# A nanobody against a putative TACK-group acetyltransferase

The target, a putative acetyltransferase from the TACK group: MEISIRQIYGCTECVEIARELKEWFTDRGIERLSADVRAYETYGAYLDGKLVGFVVVKLDGRLAEILWMAVRRGYQGRGIGTALLGFVERAAKSRGCSLILVKTSGDPEYEPYIRTRRFYERRGFVKALAIDEYPEWREPMALYVKCI

The starting nanobody: EVQLVESGGGLVQAGGSLRLFCAASGFTFSDAIMAWLRQAPGKRREWVAYILSDGSSNYADSVRDRFTISRDNAKNTVSLQMNSLKPEDTAIYFCAAYVEIPGSKGGPGGRYKHWGQGTQVTVSS

Predicted starting complex, target first:
Amino acid sequence: MEISIRQIYGCTECVEIARELKEWFTDRGIERLSADVRAYETYGAYLDGKLVGFVVVKLDGRLAEILWMAVRRGYQGRGIGTALLGFVERAAKSRGCSLILVKTSGDPEYEPYIRTRRFYERRGFVKALAIDEYPEWREPMALYVKCI
Amino acid sequence: EVQLVESGGGLVQAGGSLRLFCAASGFTFSDAIMAWLRQAPGKRREWVAYILSDGSSNYADSVRDRFTISRDNAKNTVSLQMNSLKPEDTAIYFCAAYVEIPGSKGGPGGRYKHWGQGTQVTVSS
């Protein structure tokens, strides 16, 4: 498996990947992703020159927040998300961060959101907070945290 | 007003078939993700199947190859064809809709979840 990860500025292809993943991304989410790839650090995972995954990270003092992470349809389950997460952990640690966090849906009944939470849980994240109706989303939210 | 009305439930012998229907109104149906969930007596409600706006679908392992979800965007209906029914399929079946929230600030979620009153399916041995 020959995954290379590098920084991307203004990643329009990241937005195209998200448009293919409608079970996770709303139209509003895609609009916010489009702004965030220009405002925050974005790292892309490449296989044979093709962008197959990305992560957008906000660094804030000792905290690294994963704002967005996605793997292109057809490439999931191949360790790409794990590689992106490992890269973020190393980069955040080198910048003096002690914590990685991510907000994700807390809906217990929708399988794509169940799959997302399982991904983070299997990689050492713990659910630090749950809100039944998160004001910004008007749906359940779970905050996942990993000490680094 | 969002309304989801399930129909087609009833009593059926093991090995038999039923088709459930859900009529939807009060939102842009073609943009919504539609789903079926079920709740057996004394159990937690669990997902059964979902179908995206483009027709792509997925199923719980316990029903894969026996159940088929489909949608008719012209009639604002979603259906669940249930074949080879087993007593463990006995449950109240709920139609659900995941509708993008207009004017939300956005985020990885950002959908309202709506569901109907449910329709009873009873599979006898």
């Amino acid at each position: 498996m020959e995954i290379s990860i590098r920084q991307i500025y203004g990643c329009t292809e990241c937005v195209e990947i998200a448009r293919e993943l409608k079970e996770w991304f709303t139209d509003r989410g895609i609009e916010r992703l489009s702004a965030d790839v220009r405002a925050y650090e974005t790292y892309g995972a490449y296989l044979d020159g093709k962008l197959v995954g990305f992560v957008v990270v906000k660094l804030d003092g000792r905290l690294a927040e994963i704002l967005w992470m996605a793997v292109r349809r057809g490439y999931q389950g191949r360790g790409i998300g794990t590689a992106l997460l490992g890269f973020v952990e190393r980069a955040a640690k080198s910048r003096g961060c002690s914590l990685i966090l991510v907000k994700t849906s807390g809906d217990p009944e929708y399988e794509p959101y169940i799959r997302t939470r399982r991904f983070y849980e299997r990689r050492g994240f713990v659910k630090a907070l749950a809100i039944d109706e998160y004001p910004e989303w008007r749906e359940p939210m779970a905050l996942y945290v990993k000490c680094i | 007003e969002v309304q989801l009305v399930e129909s087609g439930g009833g009593l059926v012998q093991a090995g038999g078939s039923l088709r459930l229907f859900c009529a939807a109104s009060g939102f842009t149906f073609s943009d919504a993700i539609m789903a079926w969930l079920r709740q057996a007596p004394g159990k937690r409600r669990e997902w059964v199947a979902y179908i995206l706006s483009d027709g792509s679908s997925n199923y719980a392992d316990s029903v894969r190859d026996r159940f088929t979800i489909s949608r008719d965007n012209a009639k604002n209906t979603v259906s669940l064809q249930m074949n080879s029914l087993k007593p463990e399929d006995t449950a109240i079946y709920f139609c659900a809709a995941y509708v993008e929230i207009p004017g939300s600030k956005g985020g990885p979620g950002g959908r309202y979840k709506h569901w109907g009153q449910g329709t009873q399916v009873t599979v006898s041995s």

The site includes the target's Lys22 to Arg32 stretch, Trp68, an acidic and aromatic patch from Asp107 to Pro112, and the Trp137 to Glu139 loop. The nanobody meets it with all three CDRs and part of its framework. Numbering is sequential along each chain, not by an antibody scheme. Every structure and binding outcome here is computed, not measured.

## Step 1: Y98R, G103A, G107R

With Y98R, G103A and G107R present, the binder's predicted hold loosens greatly. In CDR3, Tyr98 originally rests against target Tyr110, while both glycines only graze the target. The variant has no reliable pose, so lost aromatic packing and a crowded loop are only possible explanations.

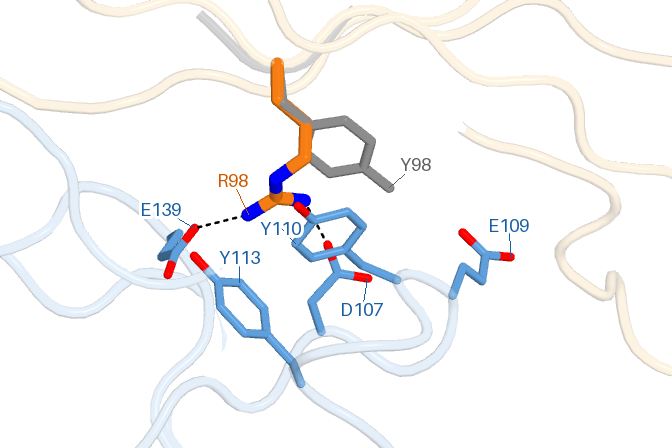
Y98R is shown with the old side chain gray, the new one orange, and target residues including Asp107 and Tyr110 blue. Each close-up shows one of several predicted models, with close polar atoms joined by dashes; only those that persist from model to model count as bonds in the text.

## Step 2: L52D, R111G, Y112K

What L52D, R111G and Y112K do to predicted binding is reduce it sharply, leaving no dependable pose. CDR2's Leu52 lies against target Glu23, which may repel an aspartate. In CDR3, Arg111 hydrogen-bonds to the backbone of target Lys22, and Tyr112 to target Arg138. The changes remove both bonding side chains.

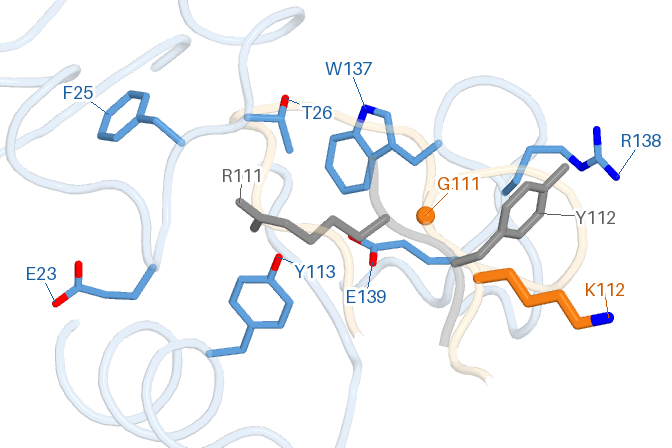
R111G and Y112K are laid onto the earlier pose near target Thr26, Arg138 and Glu139.

## Step 3: S57A, R111F, Y112K

After S57A, R111F and Y112K, computed affinity stands below that of the working design, still the starting sequence. CDR2 position 57 has no steady contact either way. Binder Phe111 keeps the packing against target Thr26 but cannot hydrogen-bond to Lys22, and binder Lys112 finds no lasting partner. These losses may outweigh a new salt bridge from binder Glu100 to target Arg28.

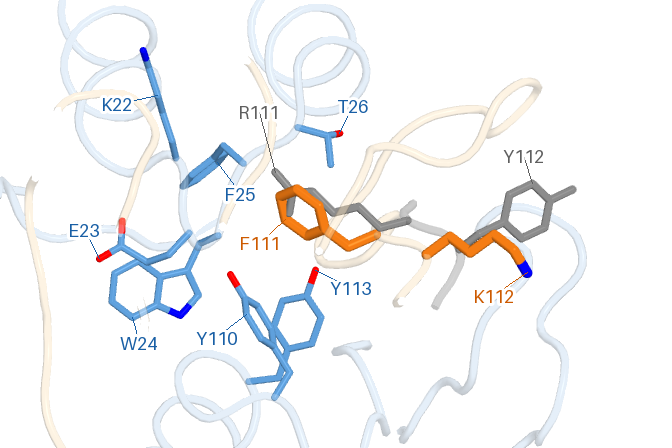
R111F and Y112K appear with target Lys22, Glu23 and Thr26.

## Step 4: E100R, G107V, G110D

Given E100R, G107V and G110D, the variant is expected to fall far short of the working design. Binder Glu100 hydrogen-bonds to the backbone of target Asp27 and Arg28 at the start of a helix, a setting that generally suits carboxylates. Binder Gly110 bonds through its backbone to target Glu139, which could repel aspartate. No credible pose is available to test either idea.

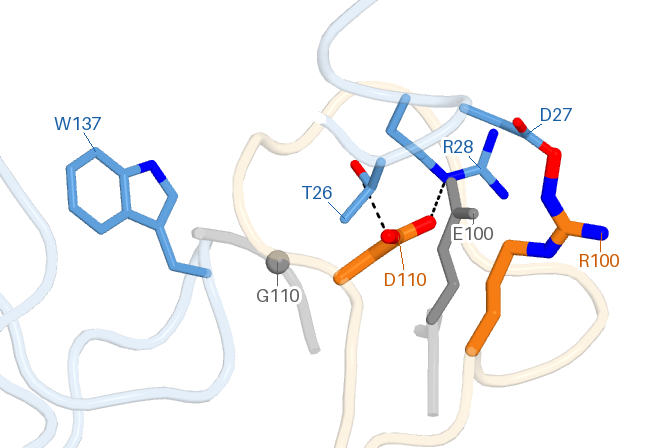
E100R and G110D appear with target Thr26, Asp27, Arg28 and Trp137.

## Step 5: G106N, G107P, Y112K

After G106N, G107P and Y112K, modelled binding is better than that of the working design, and all three are kept. Binder Lys112 trades tyrosine's contacts with target Arg138 for a salt bridge to Glu139. Binder Glu100 leaves target Asp27 and pairs with Arg28.

The binder's Asn106 and Pro107 make only glancing contact, though proline may steady CDR3. Y112K also occurs in two poorer variants, so its value may depend on the accompanying changes.

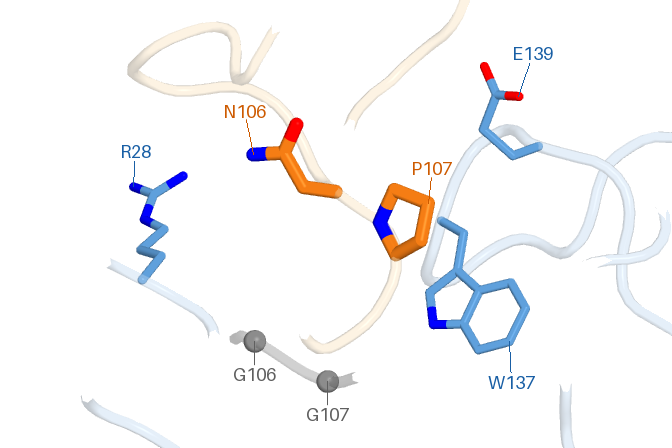
G106N and G107P appear near target Arg28, Trp137 and Glu139, with the old binder laid onto the new pose.

## Step 6: S104T, R111G, K113Q

For S104T, R111G and K113Q, predicted affinity is sharply down, and no pose is convincing. Binder Ser104 merely brushes target Arg28. Likelier causes are removal of the binder's Arg111 side chain and of the Lys113 charge, which pairs with target Asp107 and Glu109.

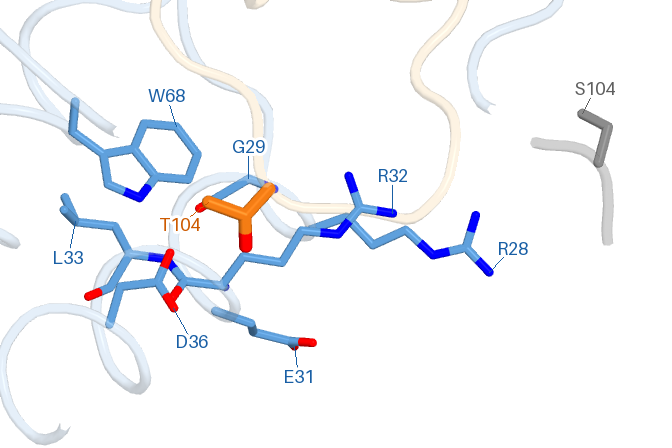
S104T is laid onto the earlier pose near target Arg28 and Arg32.

## Step 7: N106R, P107L, K113G

With N106R, P107L and K113G in place, the modelled hold loosens. Binder Arg106 gains a salt bridge to target Glu139, and binder Leu107 settles against target Trp68. Glycine at binder position 113, however, gives up the salt bridges to target Asp107 and Glu109, a loss the new contacts apparently do not repay.

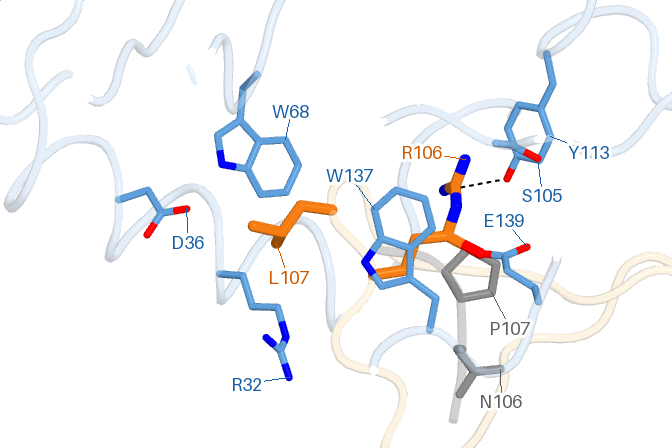
N106R and P107L appear near target Trp68, Trp137 and Glu139, with the old binder laid onto the new pose.

## Step 8: Y50N, G103R, R111M

The effect of Y50N, G103R and R111M is to reduce predicted binding greatly. CDR2's Tyr50 covers target Tyr110 and Pro112, a surface asparagine is probably too small to span. Methionine at binder position 111 cannot donate arginine's hydrogen bond. Without a trustworthy pose, both explanations remain tentative.

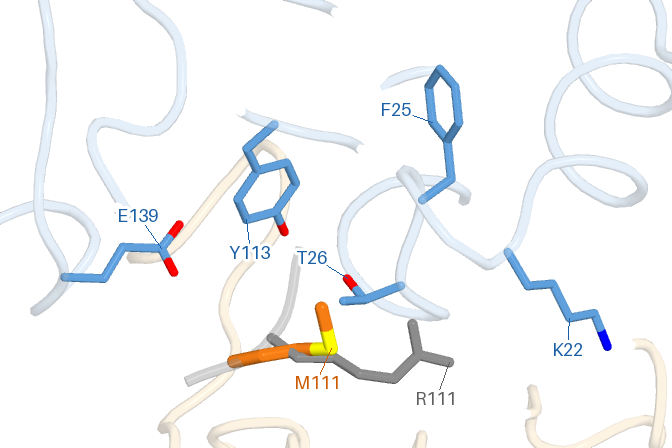
R111M appears with target Lys22, Phe25 and Thr26.

## Step 9: Y98M, G109I, G110Q

After Y98M, G109I and G110Q, computed affinity stands far below that of the working design, and placement is uncertain. Methionine lacks the ring and hydroxyl with which binder Tyr98 now engages target Tyr110 and Asp107. Binder Gly109 skims target Trp24 and Thr26, where branched isoleucine may not fit.

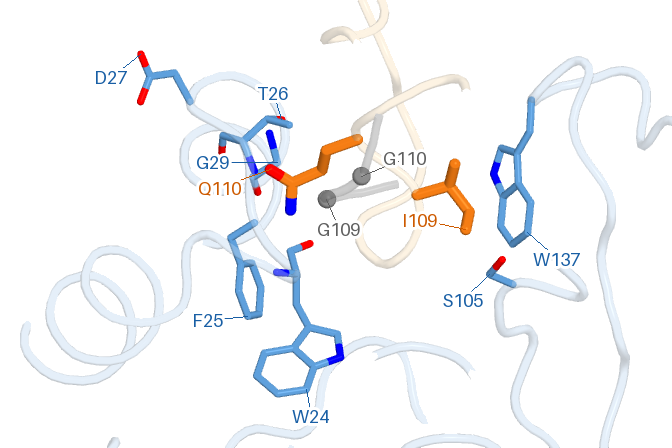
G109I and G110Q are laid onto the earlier pose near target Trp24, Thr26 and Trp137.

## Step 10: Y98F, P108N, G110S

Given Y98F, P108N and G110S, the variant is expected to trail the working design by a wide margin. Binder Phe98 still meets target Tyr110 but loses the hydrogen bond to Asp107. Binder Asn108 and Ser110 gain hydrogen bonds to target Thr26 and Trp137, respectively. Meanwhile, framework Leu37 and Arg45 release target Glu109, suggesting that local gains come at the wider interface's expense.

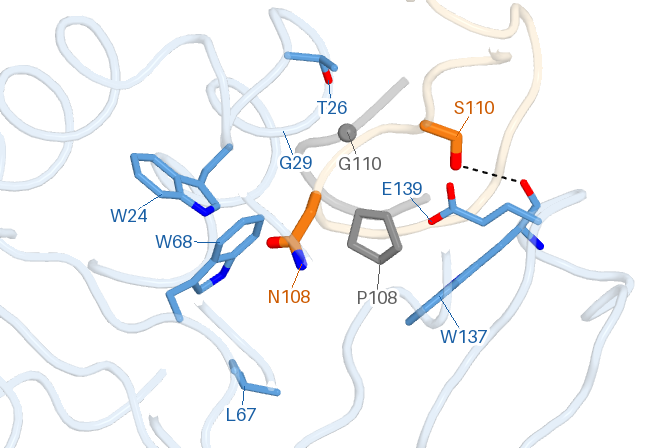
P108N and G110S appear with target Thr26, Trp68 and Trp137.

## Step 11: Y50M, E100Y, P108L

After Y50M, E100Y and P108L, modelled binding is much worse, with no secure pose. The binder gives up an aromatic ring in CDR2, the carboxylate paired with target Arg28, and a rigid proline against target Trp137. Any of these could matter.

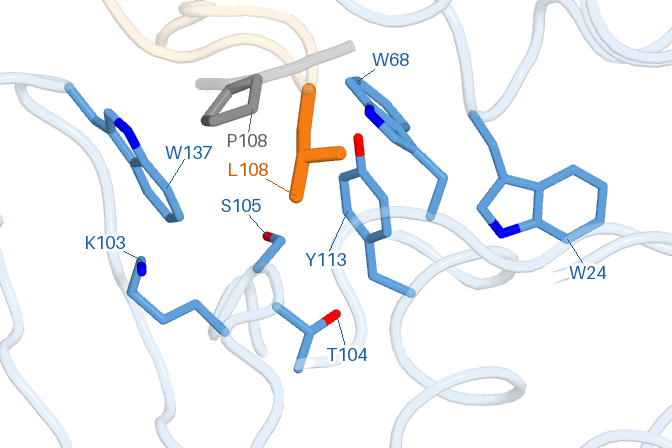
P108L appears with target Trp24, Trp68 and Trp137.

## Step 12: Y98N, N106Y, P107G

For Y98N, N106Y and P107G, predicted affinity drops steeply, and the binder cannot be placed reliably. Binder positions 106 and 107 have little contact to lose. Removing the ring against target Tyr110 is a plausible cause, as is loosening CDR3 by exchanging proline for glycine.

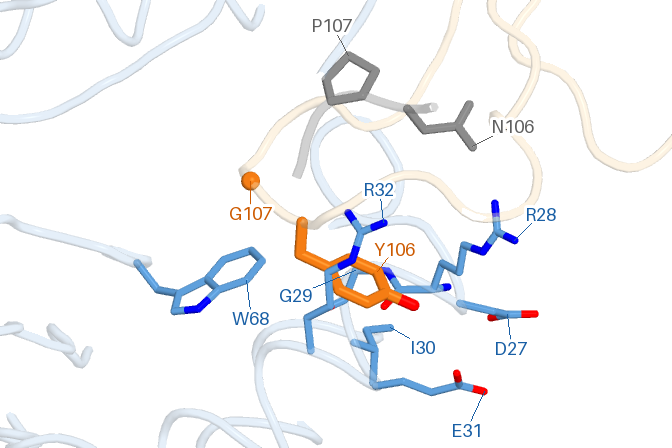
N106Y and P107G are laid onto the earlier pose near target Arg28, Arg32 and Trp68.

## Step 13: L52F, S53Q, G109D

With L52F, S53Q and G109D present, the predicted hold weakens greatly. The CDR2 changes add bulk beside target Glu23 and Lys22, while binder Asp109 brings charge near target Trp24 and Thr26. No clear pose emerges, but this result, like step 9, fits a need for glycine at binder position 109.

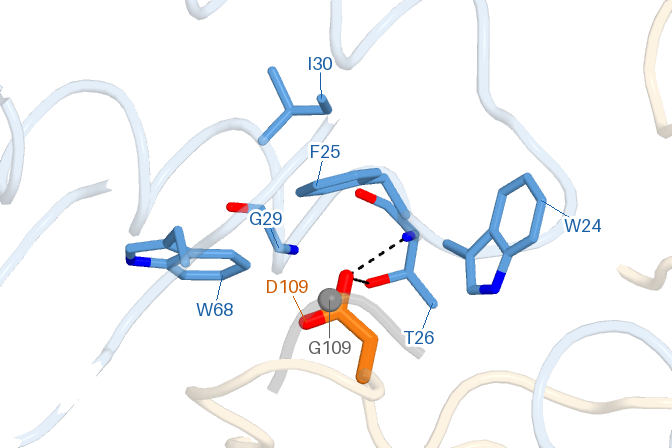
G109D appears with target Trp24, Phe25 and Thr26.

## Step 14: Y98F, K105V, P107E

What Y98F, K105V and P107E do to computed binding is reduce it severely. Binder Val105 and Glu107 lean against target Arg28 and Arg32, respectively, but binder Phe98 cannot hydrogen-bond to target Asp107. As in step 10, framework packing against target Glu109 disappears. The repetition implicates the missing hydroxyl, though neither variant isolates it.

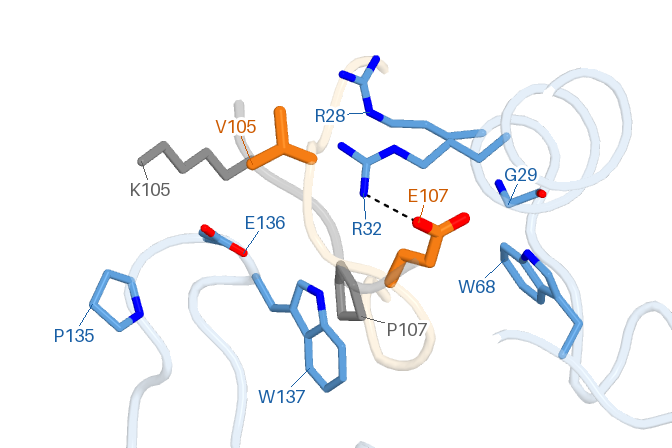
P107E and K105V appear with target Arg28, Arg32 and Glu136.

## Step 15: Y50W, N106G, G110Q

After Y50W, N106G and G110Q, predicted affinity stands above that of the working design, and the changes are kept. Binder Trp50 retains contact with target Pro112, trades Tyr110 for Glu23, and hydrogen-bonds to Glu111, which binder Asn58 now also engages. Binder Pro108 shifts from target Trp137 to Trp68.

The binder's Gly106 and Gln110 touch the target only lightly. The indole, a broad ring with a hydrogen-bond donor, offers a plausible explanation, but its share cannot be separated from theirs.

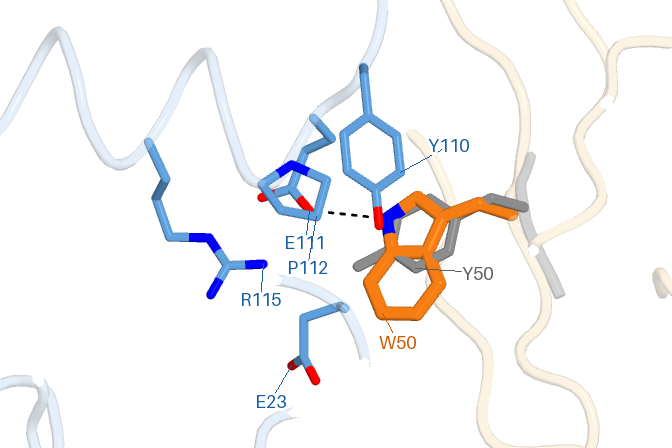
Y50W appears with target Glu23, Glu111 and Pro112.

## The resulting design

The best design overall: EVQLVESGGGLVQAGGSLRLFCAASGFTFSDAIMAWLRQAPGKRREWVAWILSDGSSNYADSVRDRFTISRDNAKNTVSLQMNSLKPEDTAIYFCAAYVEIPGSKGPPGQRKKHWGQGTQVTVSS

It carries Y50W, G107P, G110Q and Y112K, with position 106 back to glycine. It is predicted to bind far better than the starting nanobody, with moderate confidence in the modelled interface.

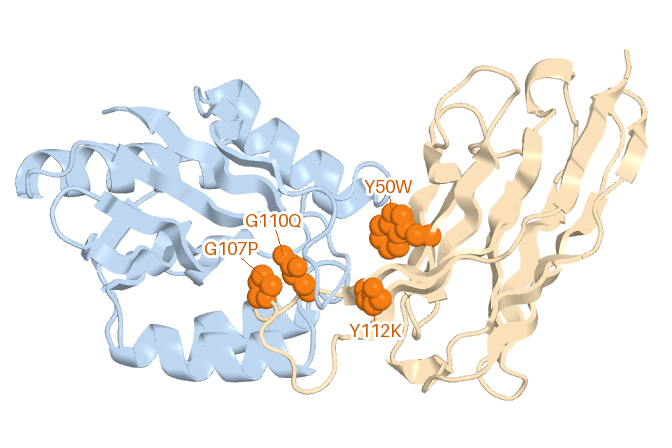
The final complex shows the target in pale blue, the binder in pale orange, and side chains differing from the start as orange spheres.

## What this target wants from a binder

Because changes always come in groups, preferences at single positions are inferences. At the target's Asp107 to Pro112 patch, the predictions favor positive charges and aromatic hydrogen-bond donors. The binder supplies Arg45 and Lys113 for salt bridges and Tyr98 and Trp50 for ring packing, supported by Ile33, Leu37, Trp47 and Asn58.

Along the target's Lys22 to Arg28 stretch, they favor a binder with nonpolar Leu52 and with Arg111 and Glu100 bonding to exposed backbone. Within CDR3, they favor prolines at 107 and 108 followed by Gly109, and accommodate Gln110 and Lys112.

The changes to avoid are those that accompany weaker predicted binding: replacing the binder's Tyr98, even with phenylalanine, removing the native charge at 100, 111 or 113, losing the ring at 50, or enlarging 109. New loop contacts appear to be a poor trade for the grip on target Asp107 and Glu109.